Student: A tyrosine near the target's C-terminus meets two loops of our nanobody at once. The target is a peptidase M15A C-terminal domain-containing protein, or possibly one domain of it.

Target sequence: MTNLSPHFTLNEMTVTSTGLNNQPTPAHLANLKVAAAGMEKVRAALGKPILVNSAYRSAAVNRRVGGVPTSAHCQGYAVDFRVSGMTPLEICRALVKAGIKFDQLIEEGTWTHISFDPRMRGQVLTMRNGKYFAGLRS

Starting nanobody: EVQLVESGGGLVQPGRSLTLSCAASGFTIGYYDMGWYRQAPGKQRELVAAIDGGVTYYADSVKGRFTISRDNAKNSIYLQMNSLRPEDTALYYCAAQGPSSNKKKYWGQGTQVTVSS

Predicted starting complex, target first:
Amino acid sequence: MTNLSPHFTLNEMTVTSTGLNNQPTPAHLANLKVAAAGMEKVRAALGKPILVNSAYRSAAVNRRVGGVPTSAHCQGYAVDFRVSGMTPLEICRALVKAGIKFDQLIEEGTWTHISFDPRMRGQVLTMRNGKYFAGLRS
Amino acid sequence: EVQLVESGGGLVQPGRSLTLSCAASGFTIGYYDMGWYRQAPGKQRELVAAIDGGVTYYADSVKGRFTISRDNAKNSIYLQMNSLRPEDTALYYCAAQGPSSNKKKYWGQGTQVTVSS
């Protein structure tokens, strides 16, 4: 077991259902460590364990799932996650209130997407039916 | 309703240039990964170029010849195609995909580029 941070392992941050190789390059691993450090702050703010749905996607994995190469997941900066007992909306509201720094935070309906891309735009979005809207919505 | 409308295709000789445009309506392109894809007869659709903020991607076959750009004020993306070759002949599509693991992609109708002497 390789820890990227106190609570996040390489294995969980490279989980994939595709069966394809999902080992990060050294450059992407460095970025994934940045994401893990950001997720430690998320975990502390929520006071609950984080369940990672998907994080790093190698080029091969990304192609298989229909993603674009510019995705923050391909760079190692993005994490899709959930927290037992919290809705994605509750998660996003708590993180905004706590002042967590991020590039993107997206309420996706059934999961939460966060990215720590160095641009650090602070975008907060809601996704419904494949469309993305500014802000959080009930 | 989300719409993506491509324009700028046509018939050109090898070595010449074209600029493709894609105007988006019904959404803000700045929230999406935007891309140009192409499909030649009998081939699978392939990603040619993509842009997300300041991050760009180019297929190896077009690097140094094609440039993608974005104009948020006009809610549009562009593909500058220089040094065109016969193998660039294809139907070119604009596409938008959200930044998450959501697989939904929005497609334009396509604009034909034909490179032939």

Tutor: That is target Tyr132, touched by CDR1 and CDR3. Numbering runs sequentially along each chain, without an antibody scheme. Every structure and change in binding here is predicted rather than measured.

Student: Binder Gly30 in CDR1 grazes target Arg121 and Gln123, while Asn102 in CDR3 hydrogen-bonds to target Tyr132. How would you characterise the impact of G30S+N102P on the bound state?

Tutor: It is predicted to be stabilised, so this mutant becomes the baseline, the design we build on and compare against. Ser30 still only grazes the target. Pro102 rests on target Val65 and Gly66, and binder Ser100 takes over a hydrogen bond to target Asp80 from its neighbour Ser101. Proline may stiffen the loop usefully, but neither substitution can be credited alone.

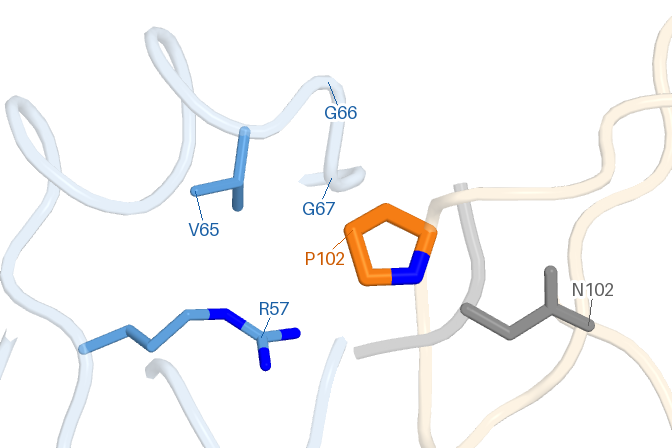
N102P near target Arg57, Val65, Gly66 and Gly67, with the old binder overlaid on the new pose, the old side chain gray, the new orange and target residues blue. In every panel, a dashed line is a polar contact in that particular model; the discussion ignores those that don't recur across predictions.

Student: In CDR3, Ser100 hydrogen-bonds to target Asp80, Glu108, Trp111 and His113, and Ser101 leans on that tryptophan. Is S100D+S101I predicted to improve on the baseline?

Tutor: No, it is a step backward. Asp100 forms a salt bridge with target Arg57 but lies close to the acidic Asp80 and Glu108. Ile101 touches target Arg57 and Val65. Charge repulsion may outweigh the gains, though the isoleucine could share the blame.

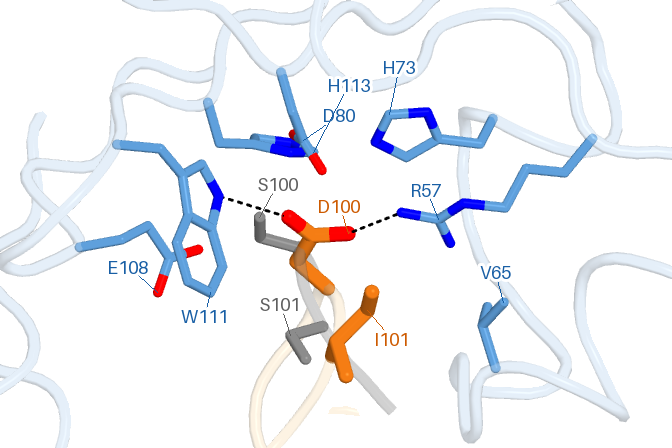
S100D+S101I among target Arg57, Val65, His73, Asp80, Glu108, Trp111 and His113.

Student: Tyr32 in CDR1 lies against target Tyr132 and hydrogen-bonds to its backbone. Is binding impaired by Y32T?

Tutor: Yes, predicted binding is severely impaired. No reliable arrangement of the complex emerges, so the new contacts are unknown. Threonine probably lacks the reach and broad surface of the aromatic ring.

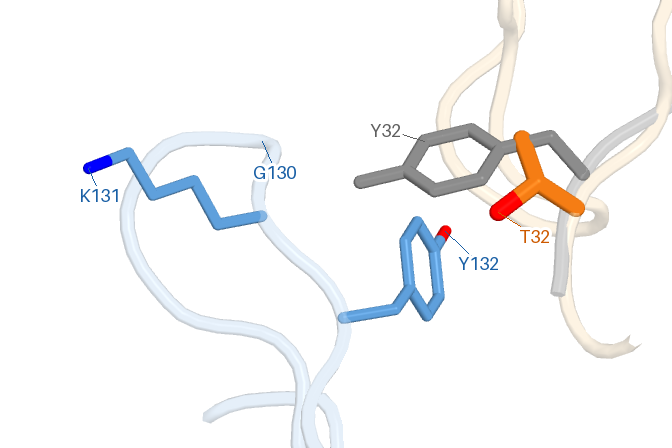
Y32T beside target Gly130, Lys131 and Tyr132.

Student: Asp52 in CDR2 holds target Arg119 through a salt bridge and a backbone hydrogen bond. Any binding penalty from D52L?

Tutor: Yes, a large computed penalty. Leu52 rests on target Thr70, and binder Gly53 supplies a backbone bond to Arg119. Nothing replaces the charge pairing, which likely explains the loss.

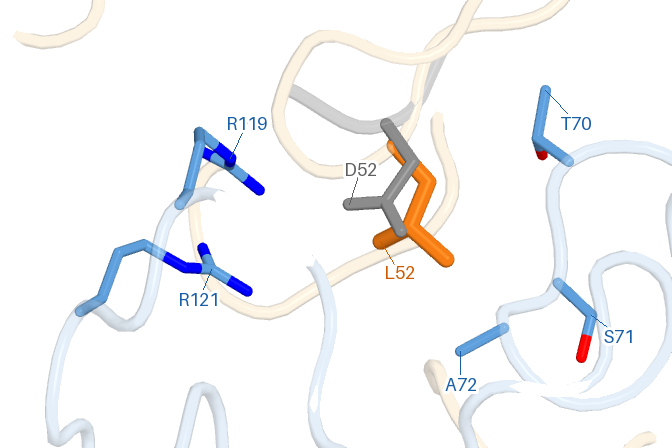
D52L with target Thr70, Ser71, Ala72, Arg119 and Arg121.

Student: Lys104 in CDR3 only brushes target Gly130. Does binding survive K104Q intact?

Tutor: Yes, it is predicted to stay about the same, and the baseline keeps lysine. The glutamine sits more closely against Gly130, but that contact apparently adds little, and the positive charge seems dispensable.

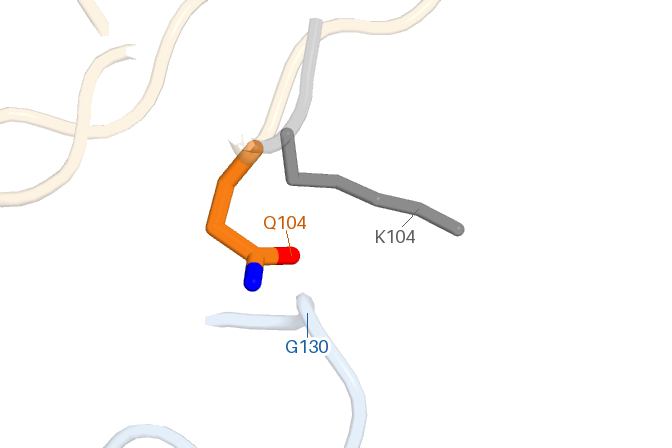
K104Q next to target Gly130.

Student: Asp33 in CDR1 sits against target Val68. Does D33R tend to improve or spoil binding?

Tutor: It is expected to spoil it badly. The modelled complex is too uncertain to read contacts from. Perhaps a long, positive side chain cannot be accommodated where the short acid meets this target loop.

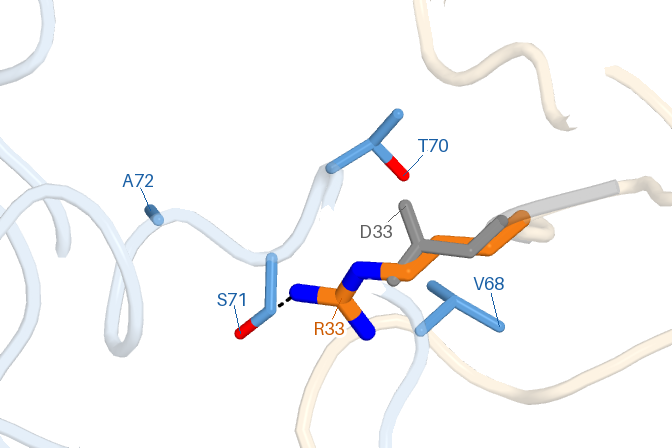
D33R near target Val68, Thr70, Ser71 and Ala72.

Student: Pro99 in CDR3 nestles against target Gln104, Ile106 and Tyr132. What is the impact of P99T on the bound state?

Tutor: It is destabilised in the prediction. Thr99 hydrogen-bonds to target Gln104 and, through its backbone, to Tyr132, but the ring's packing is gone. Polar groups must give up water to bond at an interface, so these bonds may not repay the lost fit and rigidity.

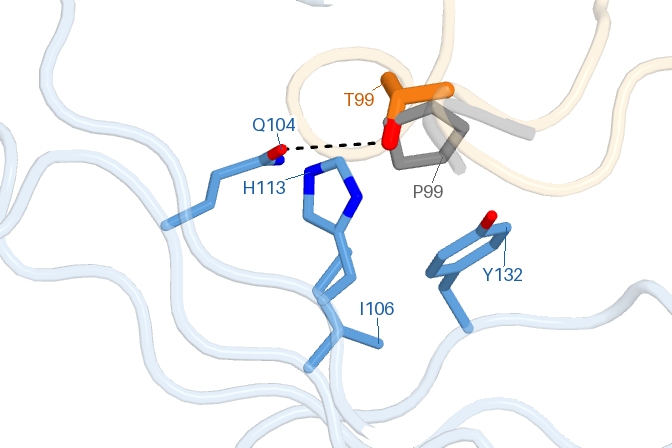
P99T among target Gln104, Ile106, His113 and Tyr132.

Student: Back to binder Asp33, against target Val68. Is D33P predicted to be an improvement on the baseline?

Tutor: No, a step backward. Pro33 still touches Val68, while binder Val2 loses contact with target Lys131. The local contacts don't explain the decline; proline may distort the CDR1 backbone.

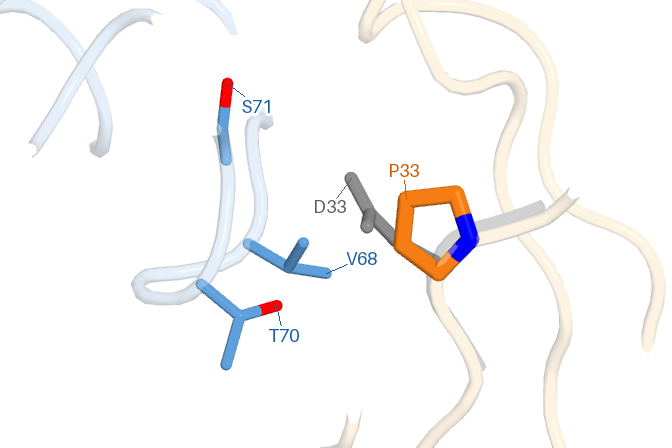
D33P beside target Val68, Thr70 and Ser71.

Student: Binder Asp52 pairs with target Arg119. Is binding impaired by D52E?

Tutor: No, predicted binding is preserved, and aspartate stays in the baseline. Glu52 keeps the Arg119 interactions and adds a salt bridge to target Arg121, without clear benefit. Set beside the leucine result, this suggests that negative charge matters more than length.

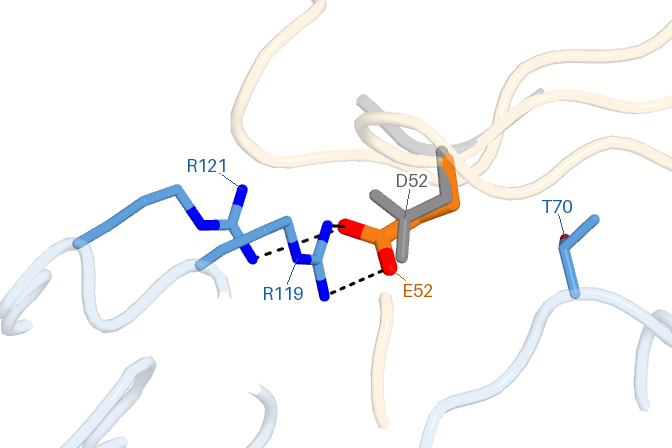
D52E with target Thr70, Arg119 and Arg121.

Student: Gly98 in CDR3 makes only glancing contact with target Tyr132. Any binding penalty from G98V?

Tutor: Yes, a heavy one in the prediction. Val98 reaches target Gly130 and Tyr132, but its neighbours give up contacts: binder Gln97 with target Gly66, Pro99 with target Gln104, and Ser100 with target Asp80. Valine branches right beside the backbone, which may strain this loop.

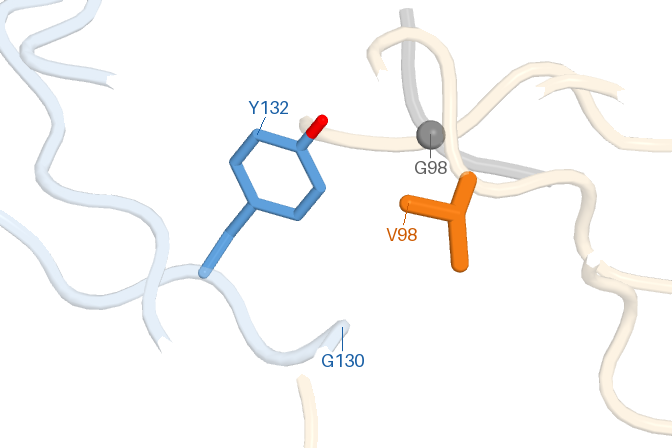
G98V near target Gly130 and Tyr132.

Student: At that same glycine, skimming target Tyr132, does binding survive G98F intact?

Tutor: Yes, and it is predicted to improve, making this the new baseline. Phe98 lies against target Met127 and Tyr132, and binder Tyr31 gains a backbone bond to target Gln104. Some contacts go, including binder Tyr32's bond to Tyr132. Unlike valine, phenylalanine is unbranched at its first side-chain carbon and reaches the methionine, so its nonpolar packing plausibly outweighs the losses.

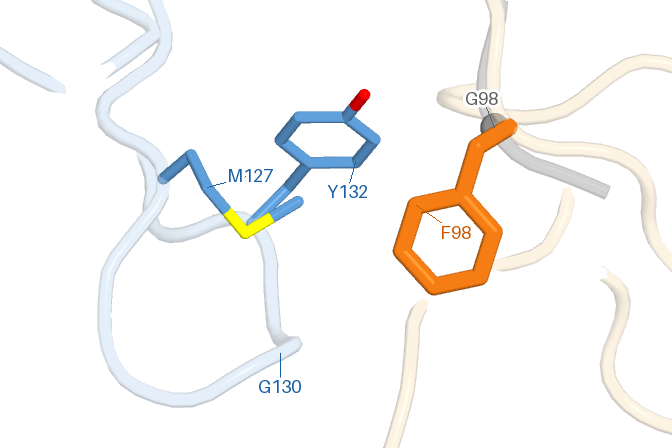
G98F with target Met127, Gly130 and Tyr132.

Student: In CDR3, Lys103 rests on target Val65, and Tyr106 hydrogen-bonds to the backbone of target Gly130. Does K103L+Y106Q tend to improve or spoil binding?

Tutor: It is predicted to spoil it greatly, leaving no trustworthy placement of the nanobody. These residues may brace CDR3 against separate parts of the site, but their individual effects cannot be told apart.

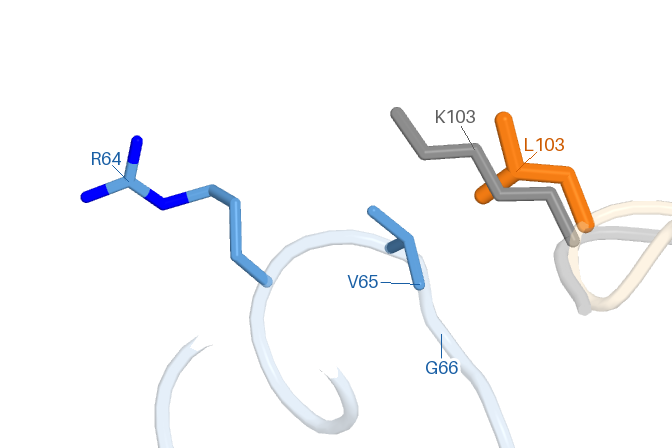
K103L beside target Arg64, Val65 and Gly66.

Student: With Phe98 in place, binder Asp33 still touches target Val68. How would you characterise the impact of D33P on the bound state now?

Tutor: It is strongly destabilised in the prediction, and this time the binding geometry is unresolved. Proline fares poorly on both baselines, which would fit a backbone constraint or a need for aspartate's polar group.

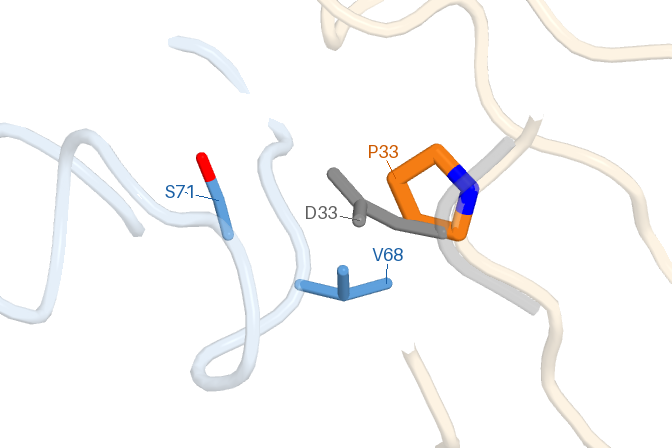
D33P near target Val68 and Ser71.

Student: Ile29 in CDR1 has no consistent contact with the target. Is I29L predicted to improve on the baseline?

Tutor: Yes, it is an improvement, and it is carried forward. Leu29 makes no consistent contact either, although binder Ala50 now touches target Val68. The contacts hardly explain the gain; a shift in the nanobody's internal packing is one possibility.

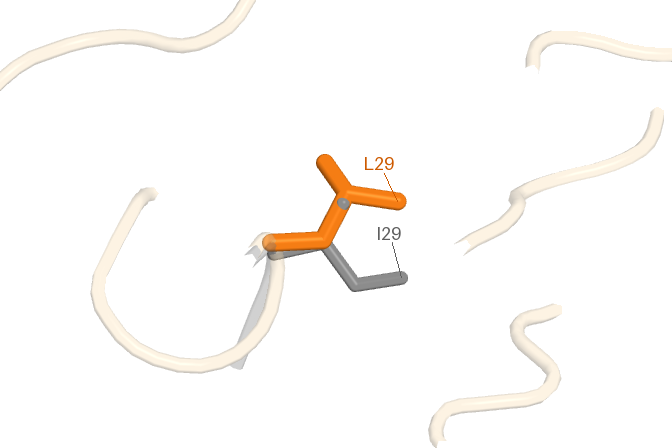
I29L, with no target residue close enough to be drawn.

Student: Gln97 in CDR3 lies along target Gly67 and Val68, hydrogen-bonding to the valine's backbone. Is binding impaired by Q97E?

Tutor: No, modelled binding is about the same, so glutamine stays. Glu97 keeps those contacts, though binder Phe98 slips off target Met127. The two side chains have similar shapes and both accept hydrogen bonds, which probably suffices here.

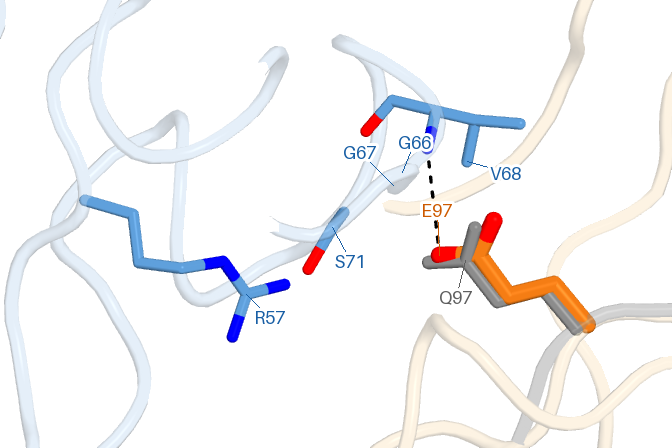
Q97E among target Arg57, Gly66, Gly67, Val68 and Ser71.

Student: Which design comes out best overall?

Tutor: The one carrying I29L+G30S+G98F+N102P. It is predicted to bind far better than the starting nanobody, and its interface is modelled with confidence.

Its sequence: EVQLVESGGGLVQPGRSLTLSCAASGFTLSYYDMGWYRQAPGKQRELVAAIDGGVTYYADSVKGRFTISRDNAKNSIYLQMNSLRPEDTALYYCAAQFPSSPKKKYWGQGTQVTVSS

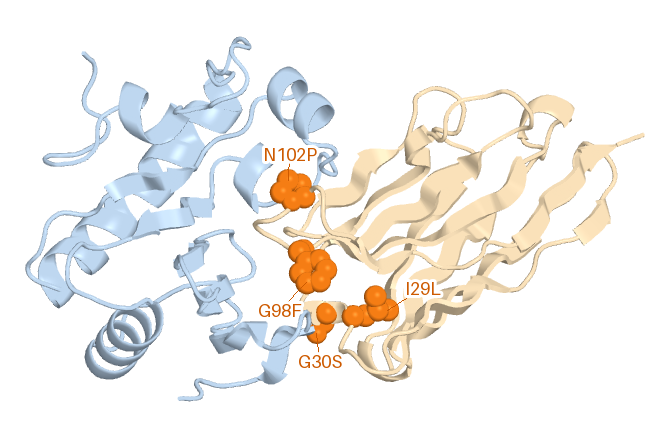
The whole final complex, with the target pale blue, the binder pale orange and the side chains that differ from the start as orange spheres.

Student: So what does this target want from a binder?

Tutor: The predictions favor rings around target Tyr132: binder Tyr31, Tyr32, Phe98 and Pro99, which together also cover the target's nonpolar Ile106, Leu125 and Met127. They favor an acid of either length at binder position 52, facing target Arg119, and retaining Asp33 against target Val68. A small, neutral hydrogen-bonding residue seems to suit binder position 100, near target Glu108, although that evidence comes from a paired substitution, as does the support for Ser30 and Pro102. Leucine at binder position 29 appears to help indirectly, while positions 97 and 104 tolerate the polar alternatives tried.

On the binder, the predictions argue against threonine at 32 or 99, arginine or proline at 33, leucine at 52, valine at 98, and the pairs S100D+S101I and K103L+Y106Q. Several of those mutants gain contacts and still lose predicted affinity, so weigh each new contact against the packing, charge pairing and loop shape it may cost.